Designing an antibody against ribosomal protein uL24c

The target is large ribosomal subunit protein uL24c from Pyropia yezoensis, possibly a single domain of it: MKGPSKTTKNNTKIKLKKGDLVQVISGSDKTKTGEIIAIIYKTNKVIVKGINLKVKHKKPQQEGETGEIIKFEAPIHTSNVMLFSEQNNIASRSSVIINDKGQKIRKLKKTGELIK

The starting binder is an antibody Fv, made of heavy and light variable domains: VH: EVQLQESGPSLVKPSQTLSLTCSVTGDSVSFNGWSWIRKFPGNKLEYMGYISVLGKTNYHPSLKSRISITRDTSKNQYYLQLNSVTTEDTATYYCARLNGDYWGQGTSVTVSS VL: DIVLTQSPATLSVTPGDSVSLSCRASQSVGTVLHWYQQKSHESPRLLIKYATTRESGIPSRFSGSGSGTDFTLSINSVETEDFGMYFCQQSYEKSDTFGGGTKLEIK

Folding the sequences together gives this model.
């Protein structure tokens, strides 16, 4: 029996994109920064390079092989990160604005910087 | 508590390279941006440049041909190199976190024969 | 480069006076302008960030205002420890710049 349905379509509230620089704002990695390497829309999570590192023991697959220790970035919820200004070294919320060509772009509220 | 400390020579001869180290404690060099600022005689400040959290550099245009800012995350340090110095490079040099909330004590550098 | 012009160059006051220091930018910097204090033989100390936000630990007698091209640092009831240099700085552009400074001195 599934709990509350997870099949409800995400209405695209995720403003973060692959390649965005973010800062972790809560939890054990708070204040660390990194680039988003993947977005998991179904669960509103992101994978951030160097953040939420986990260790997995890979057991030998064949006789004669040695096991491995693998490090990987586990997903973190989008509510725990905030866009980060490389230029101003500060985390900021963003808003969506329309540029001169009618395209939607994101604007950092704290610095006024525009990002795609 | 974040602390920054400059180190390096206090006297450099003209045409030589000025090399300074900023040692950072209480923060990781890899998770913030870091800058170099200098104060000339006469109380004028110059923003020399920075290295961003992504390791990208940005330099004052007048220094671009002879400045280099680098970092070593394993030592938690970042560095200034200024090539081909002249007496006009005589100043107090500061390292600082990019958003200006933490500064080193400053180190006085004289360029003289 | 964005030029920041600070005035006056020197401001002579008696402790207890209230003062305003001006910083004018050659082009708009939005609100991305910061104020620093530097006393003799000390490092710069961040007072106000993003035009109006007081840095943690800065006394409430310091306040900032302005946007665009005109900015003001106000000091209500100057105290003896407030004498020294005051600089504005913009980080609106990647090529950050400082103003020329205002010297606050006792008189």
């Amino acid at each position: 029996m599934k709990g509350p349905s997870k099949t409800t379509k995400n209405n695209t509230k995720i403003k973060l994109k692959k390649g965005d620089l973010v800062q972790v704002i809560s939890g054990s990695d708070k204040t660390k920064t990194g680039e988003i390497i993947a977005i998991i829309y179904k669960t509103n999570k992101v994978i951030v390079k160097g953040i939420n590192l986990k260790v997995k023991h890979k057991k030998p697959q064949q006789e004669g092989e040695t096991g491995e220790i693998i490090k990987f970035e586990a997903p973190i919820h989008t509510s725990n990160v905030m866009l980060f200004s490389e230029q101003n070294n500060i985390a900021s919320r963003s808003s969506v604005i329309i540029n001169d060509k009618g395209q939607k772009i994101r604007k950092l509220k704290k610095t006024g910087e525009l990002i795609k | 508590e974040v602390q920054l400390q400059e180190s390096g020579p206090s006297l450099v001869k003209p045409s030589q390279t000025l090399s300074l180290t900023c040692s950072v404690t209480g923060d990781s060099v890899s998770f913030n941006g870091w800058s170099w600022i200098r104060k000339f005689p006469g109380n004028k400040l110059e923003y020399m440049g920075y290295i961003s959290v992504l390791g990208k550099t940005n330099y004052h245009p007048s220094l671009k041909s002879r400045i280099s800012i680098t970092r070593d995350t394993s030592k938690n340090q970042y560095y200034l190199q200024l090539n081909s110095v002249t007496t006009e490079d005589t100043a107090t040099y500061y390292c600082a976190r990019l958003n200006g909330d933490y500064w080193g004590q400053g180190t006085s550098v004289t360029v003289s024969s | 480069d964005i030029v920041l012009t600070q005035s006056p160059a020197t401001l002579s006051v008696t402790p207890g006076d209230s003062v305003s220091l001006s910083c004018r930018a050659s082009q708009s910097v939005g609100t991305v302008l910061h104020w620093y204090q530097q006393k003799s033989h000390e490092s710069p100390r961040l007072l106000i960030k993003y035009a109006t936000t007081r840095e943690s630990g800065i006394p409430s007698r310091f306040s900032g205002s302005g946007s665009g091209t005109d900015f003001t640092l106000s000091i209500n009831s100057v105290e003896t420890e407030d004498f020294g240099m005051y600089f504005c700085q913009q980080s609106y552009e990647k090529s950050d710049t400082f103003g020329g400074g205002t010297k606050l001195e006792i008189k």

Residues are numbered sequentially along each chain. Antibody residues are marked heavy or light, and all others belong to the target. The structures and binding effects described here are inferred by computation, and none has been measured.

The site combines strand residues, including L21, K32, T33, E35, F84, N89 and I90, with loop residues E86, Q87, N88, K110 and T111. At the start, CDR-H1 meets K32, T33 and N89, while CDR-H2 covers L21, E35, F84 and E86, and CDR-H3 rests against N89. The light chain reaches Q87, N88, I90 and T111.

What happens when light Y92K puts a lysine in CDR-L3? Predicted binding stays about the same. The tyrosine hydrogen-bonds to Q87 through its backbone, and the lysine keeps that bond, which probably explains why such a different side chain is tolerated. The starting antibody remains the best design so far.

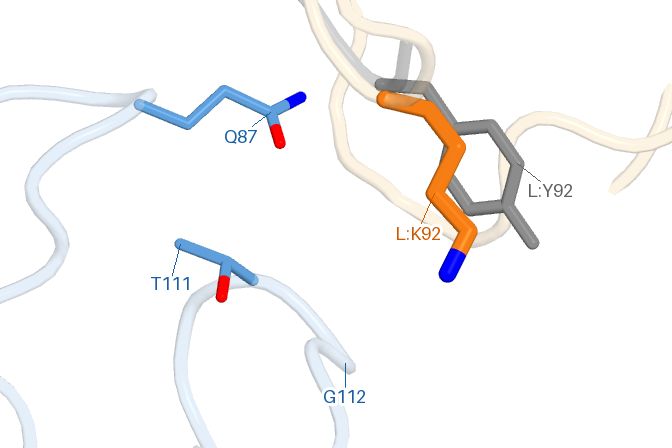
Light Y92K is shown near Q87, T111 and G112, with the old side chain in gray, the new one in orange and target residues in blue. Throughout, dashed lines are the polar contacts of just the one model drawn; the discussion ignores those that don't recur across predictions.

How does a design with heavy F31R in CDR-H1 and heavy V53L in CDR-H2 fare? It is predicted to bind much more weakly. Beforehand, heavy F31 lies against K32 and T33, and heavy V53 sits on the hydrophobic L21 and F84. The variant cannot be placed reliably on the target, so its contacts are unknown. Arginine may be repelled by K32, or leucine may fit poorly in valine's place, but this design cannot separate the two. Both are dropped.

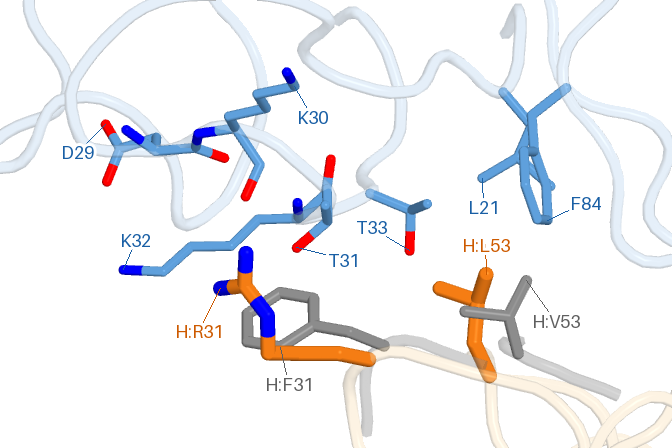
Heavy F31R and V53L are overlaid on the earlier design's pose, near L21, K32, T33 and F84.

What follows from light T31W in CDR-L1 together with light K94Y in CDR-L3? The pair is predicted to be very harmful. Light T31 only grazes K110, and light K94 rests against Q87. With aromatic rings at both positions, the model finds no dependable binding arrangement. The added bulk could be hard to accommodate, though there are no new contacts to confirm this or to single out either replacement. Neither is kept.

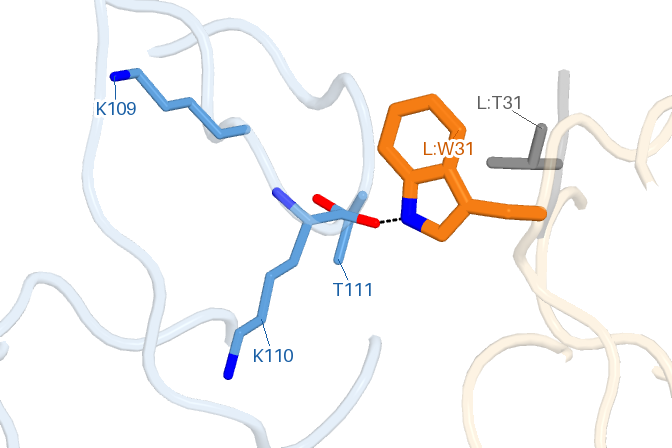
Light T31W is shown beside K109, K110 and T111.

What is the effect of combining heavy Y50W in CDR-H2 with light Y92D in CDR-L3? Predicted binding is far weaker. Heavy Y50 has only glancing contact with Q87, to which light Y92 bonds through its backbone. How the variant sits is uncertain. Tryptophan may crowd the interface, or aspartate may be unwelcome near a loop that carries the acidic E86, but both ideas are conjecture. The starting antibody stays in place.

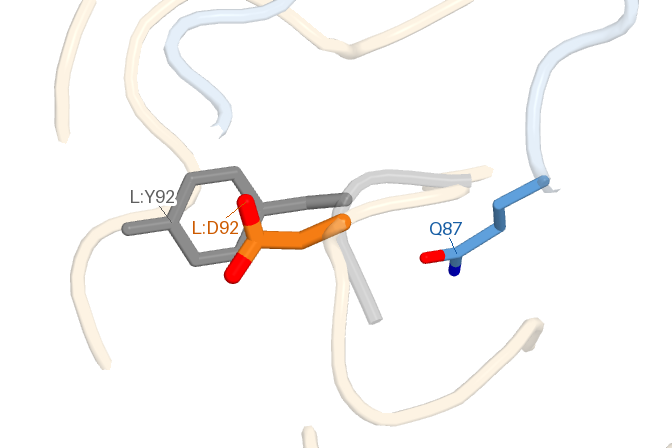
Light Y92D is shown with Q87.

How does heavy L54R, in CDR-H2, affect the design? The antibody is predicted to bind more tightly. The leucine lies against L21, E35 and E86 but offers nothing to the charges of the glutamates. Arginine still touches L21 and E86 and forms salt bridges with E35 and E86. Its long stem and positive tip appear well matched to a patch where hydrophobic and acidic residues meet. This becomes the best design so far, and heavy R54 is carried forward.

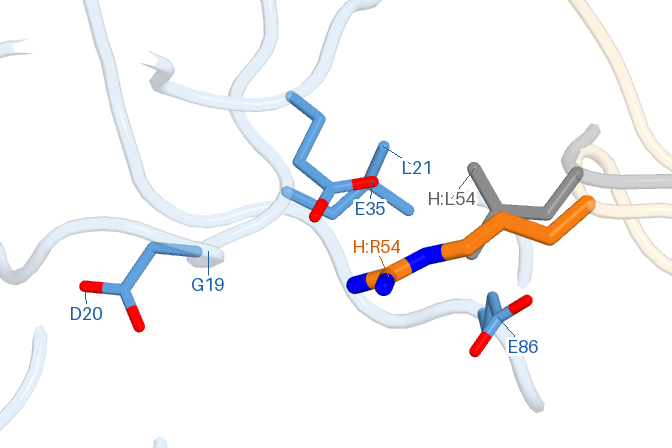
Heavy L54R is shown among G19, D20, L21, E35 and E86.

What comes of heavy N32D in CDR-H1? This replacement is predicted to be very harmful. The asparagine sits against N89 and hydrogen-bonds to it, whereas the aspartate variant yields no trustworthy pose. The two side chains are similar in shape, but aspartate is charged and lacks the amide's hydrogen-bond donor. Either difference could upset the pairing with N89. Heavy N32 is retained.

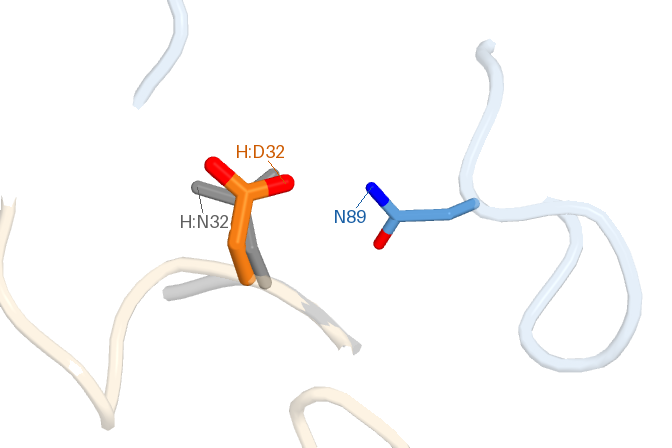
Heavy N32D is overlaid on the earlier design's pose, next to N89.

Does heavy Y50Q, in CDR-H2, alter binding? It is predicted to make little difference. The tyrosine just brushes E86 and Q87, while glutamine hydrogen-bonds to the backbone of Q87. Elsewhere, heavy L98 gains contact with N88, but heavy F31 loses a backbone bond to T33 and light K94 loses contact with Q87. These gains and losses may cancel, and the replacement is not adopted.

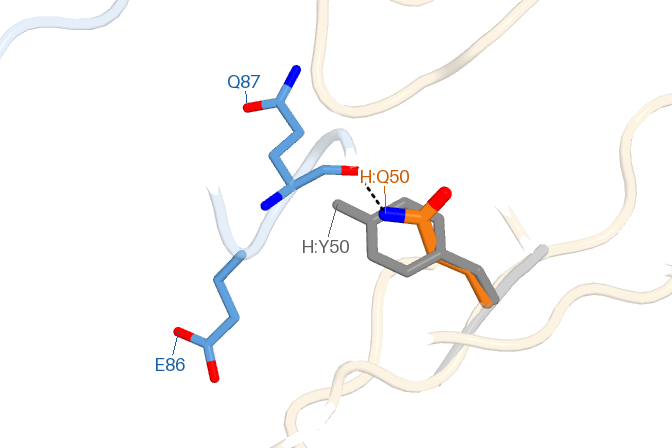
Heavy Y50Q is shown beside E86 and Q87.

What happens when light Y50F in CDR-L2 is paired with light Y92K in CDR-L3? This design is predicted to bind more tightly. Light Y50 lies against I90 and K110, while the phenylalanine, which lacks the hydroxyl, lies against I90 and T111. Light K92 keeps the backbone bond to Q87 and adds a hydrogen bond to the backbone of T111. Heavy N99 also gains a hydrogen bond to N89, and light K94 parts from Q87.

A less polar ring plausibly suits I90, and lysine can donate a hydrogen bond to a backbone carbonyl. Light Y92K alone has little effect in the starting antibody, but light Y50F is not tested alone, so the gain belongs to the pair. Both join heavy R54 in the best design so far.

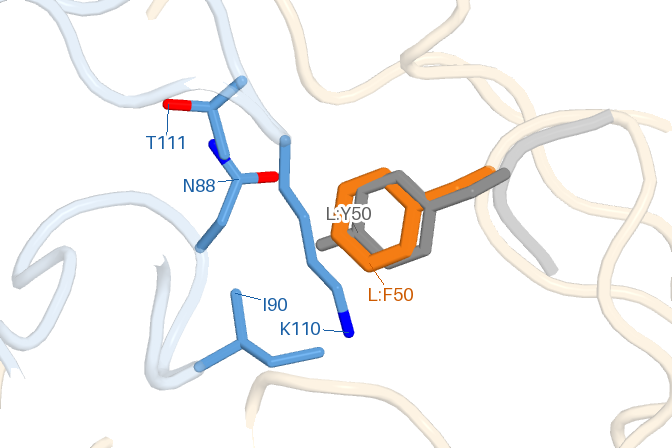
Light Y50F is shown with N88, I90, K110 and T111.

How does the design respond to light S91R in CDR-L3? The replacement is predicted to be harmless, with no clear benefit. The serine bonds through its backbone to Q87 and N88, and through its side chain to N88. Arginine gives up the backbone bond to N88, keeps the others and reaches the backbone of Q87. This looks like an even trade within one polar network, and the serine stays.

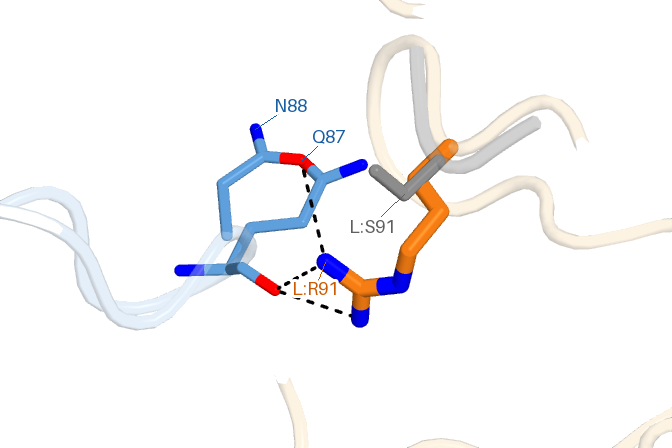
Light S91R is shown next to Q87 and N88.

What does heavy N99Y, in CDR-H3, do? The resulting antibody is predicted to bind much more weakly. The asparagine's hydrogen bond to N89 gives way to a ring lying across N88, N89 and I90, and heavy R54 gains a backbone bond to E86. Broader contact apparently fails to make up for a small, well-placed polar group on this amide-rich surface. The tyrosine is discarded.

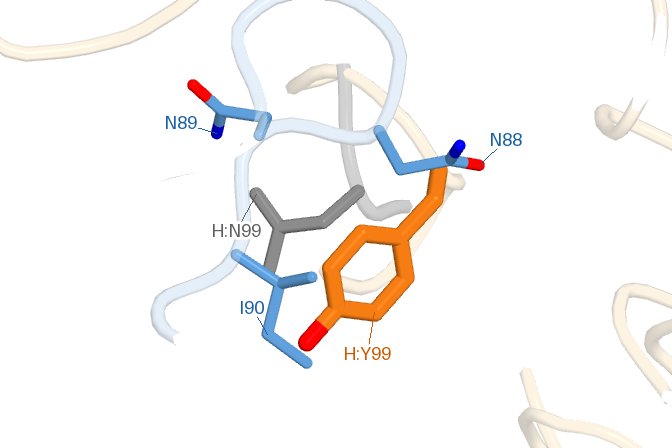
Heavy N99Y is shown with N88, N89 and I90.

And what of heavy L98N, one position earlier in the same loop? Predicted binding is essentially unchanged. Like leucine, asparagine rests against N89, and it adds a hydrogen bond to the backbone of Q87. Heavy R54 gains a backbone bond to E86, while heavy N99 shifts its bond from the side chain of N89 to its backbone. The position seems to accept either polarity at about this size. Heavy L98 remains.

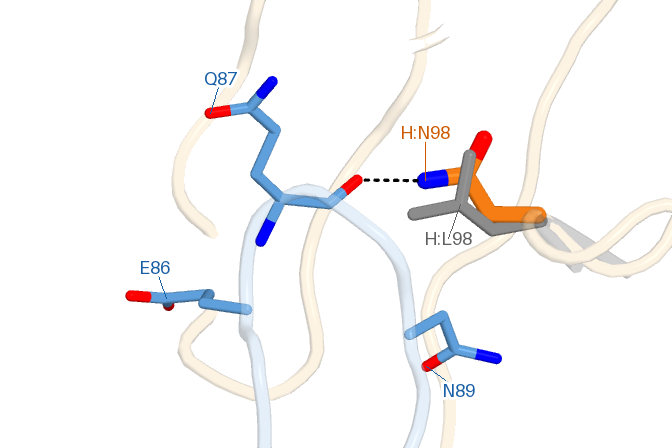
Heavy L98N is shown near E86, Q87 and N89.

Where does light S91N, in CDR-L3, leave the design? It is predicted to bind about as well as the best design so far. Asparagine loses the serine's backbone bond to N88 but preserves its other bonds to Q87 and N88, and also bonds to the backbone of Q87. Light E93 gains a backbone bond to Q87 as well. Several polar side chains thus appear able to serve here, and the replacement is not carried forward.

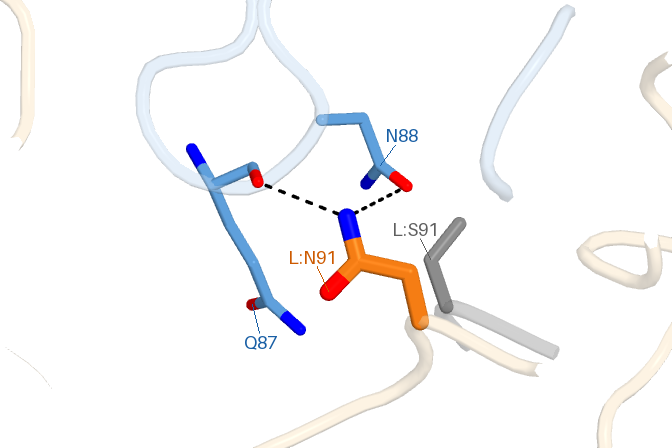
Light S91N is shown beside Q87 and N88.

What results from heavy F31R in CDR-H1 together with heavy R54L in CDR-H2? The combination is predicted to bind more weakly. Heavy R31 still touches K32 and gains a hydrogen bond to T31 of the target, but it loses the phenylalanine's contact and backbone bond with T33 and brings a positive charge close to that of K32. Heavy L54 touches L21 and E86 but lacks the arginine's salt bridges and its bond to the backbone of G19. Heavy V53 also loses contact with L21. Undoing the helpful heavy L54R probably accounts for some of the decline, while the share due to heavy F31R is unknown. Neither replacement is kept.

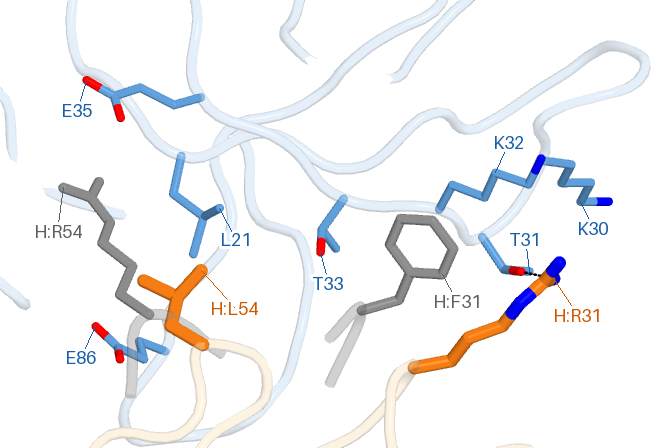
Heavy F31R and R54L are shown with target residues including L21, T31, K32, T33, E35 and E86.

How does heavy F31R fare alongside heavy L98F in CDR-H3? Together they are predicted to be very harmful. Heavy R31 again touches K32 and trades T33 for a hydrogen bond to the target's T31. Heavy F98 spreads over Q87, N88 and N89, where leucine meets only N89. Heavy R54 and light E93 gain backbone bonds to E86 and Q87, respectively. However, heavy V53 leaves L21, light F50 leaves T111, and light K92 loses its backbone bond to Q87. The scattered losses suggest a shifted fit, which cannot be assigned to either replacement alone. Both are set aside.

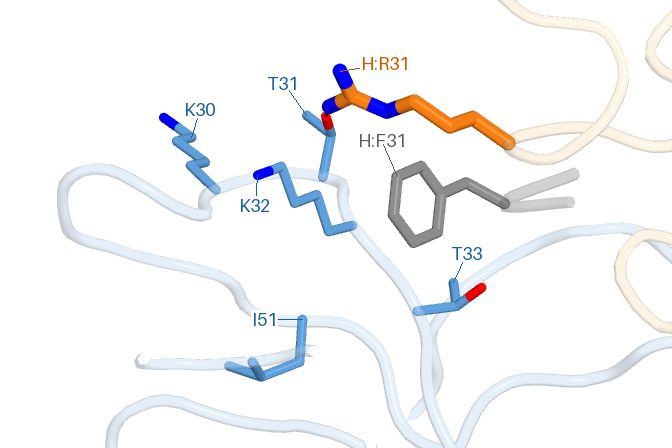
Heavy F31R is shown near target residues K30, T31, K32, T33 and I51.

Does heavy R97K, in CDR-H3, alter binding? It is predicted to be roughly neutral. Both side chains are positive and make only marginal contact with N89. Heavy N99 loses its hydrogen bond to N89 at no evident cost, which suggests that the harm from heavy N99Y involves the ring's bulk or shape and not just the missing bond. Heavy R97 is retained.

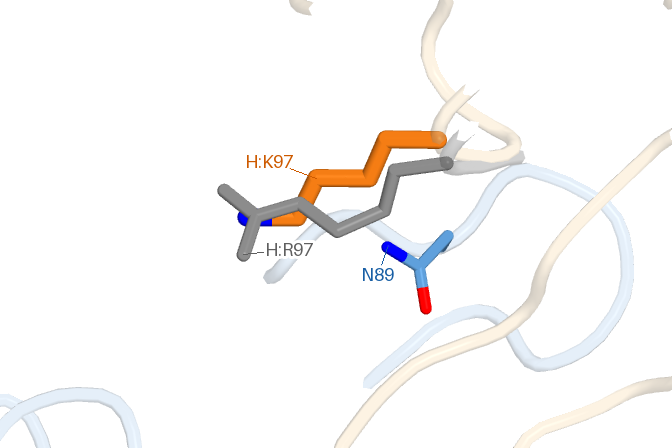
Heavy R97K is shown with N89.

The best design overall carries heavy L54R, light Y50F and light Y92K: VH: EVQLQESGPSLVKPSQTLSLTCSVTGDSVSFNGWSWIRKFPGNKLEYMGYISVRGKTNYHPSLKSRISITRDTSKNQYYLQLNSVTTEDTATYYCARLNGDYWGQGTSVTVSS VL: DIVLTQSPATLSVTPGDSVSLSCRASQSVGTVLHWYQQKSHESPRLLIKFATTRESGIPSRFSGSGSGTDFTLSINSVETEDFGMYFCQQSKEKSDTFGGGTKLEIK

It is predicted to bind much more tightly than the starting antibody, although confidence in its modelled interface is only moderate.

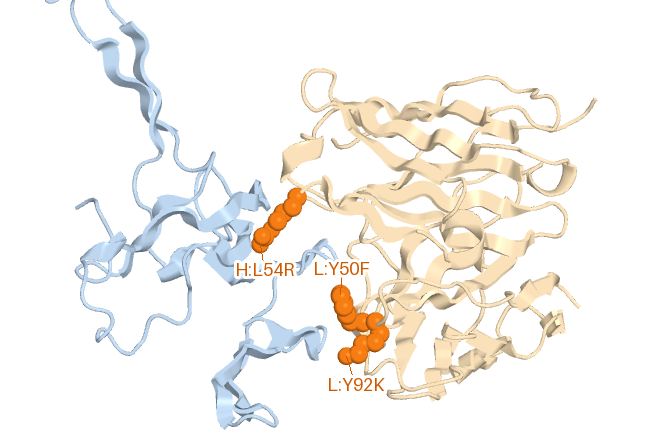
The whole final complex is shown with the target in pale blue, the binder in pale orange and the side chains that differ from the start as orange spheres.

Against this target, the predictions most clearly favor arginine over leucine at heavy 54, where a long positive side chain can pair with E35 and E86. They also favor light F50 against I90 and T111 combined with light K92 reaching the backbone of T111. Heavy F31 on K32 and T33, and heavy V53 on L21 and F84, look worth keeping as nonpolar contacts, though the evidence comes only from paired replacements.

Along E86 to N89, the favored design relies on hydrogen bonds from heavy S52, N32 and N99, light S91, and the backbones of heavy G33 and light K92. The predictions allow serine, asparagine or arginine at light 91, tyrosine or glutamine at heavy 50, arginine or lysine at heavy 97, and leucine or asparagine at heavy 98. They argue against aspartate at heavy 32 and tyrosine at heavy 99, where small neutral amides suit N89. They also suggest caution with arginine at heavy 31 and with new or larger aromatic rings at the interface, since every design containing either is predicted to bind more weakly.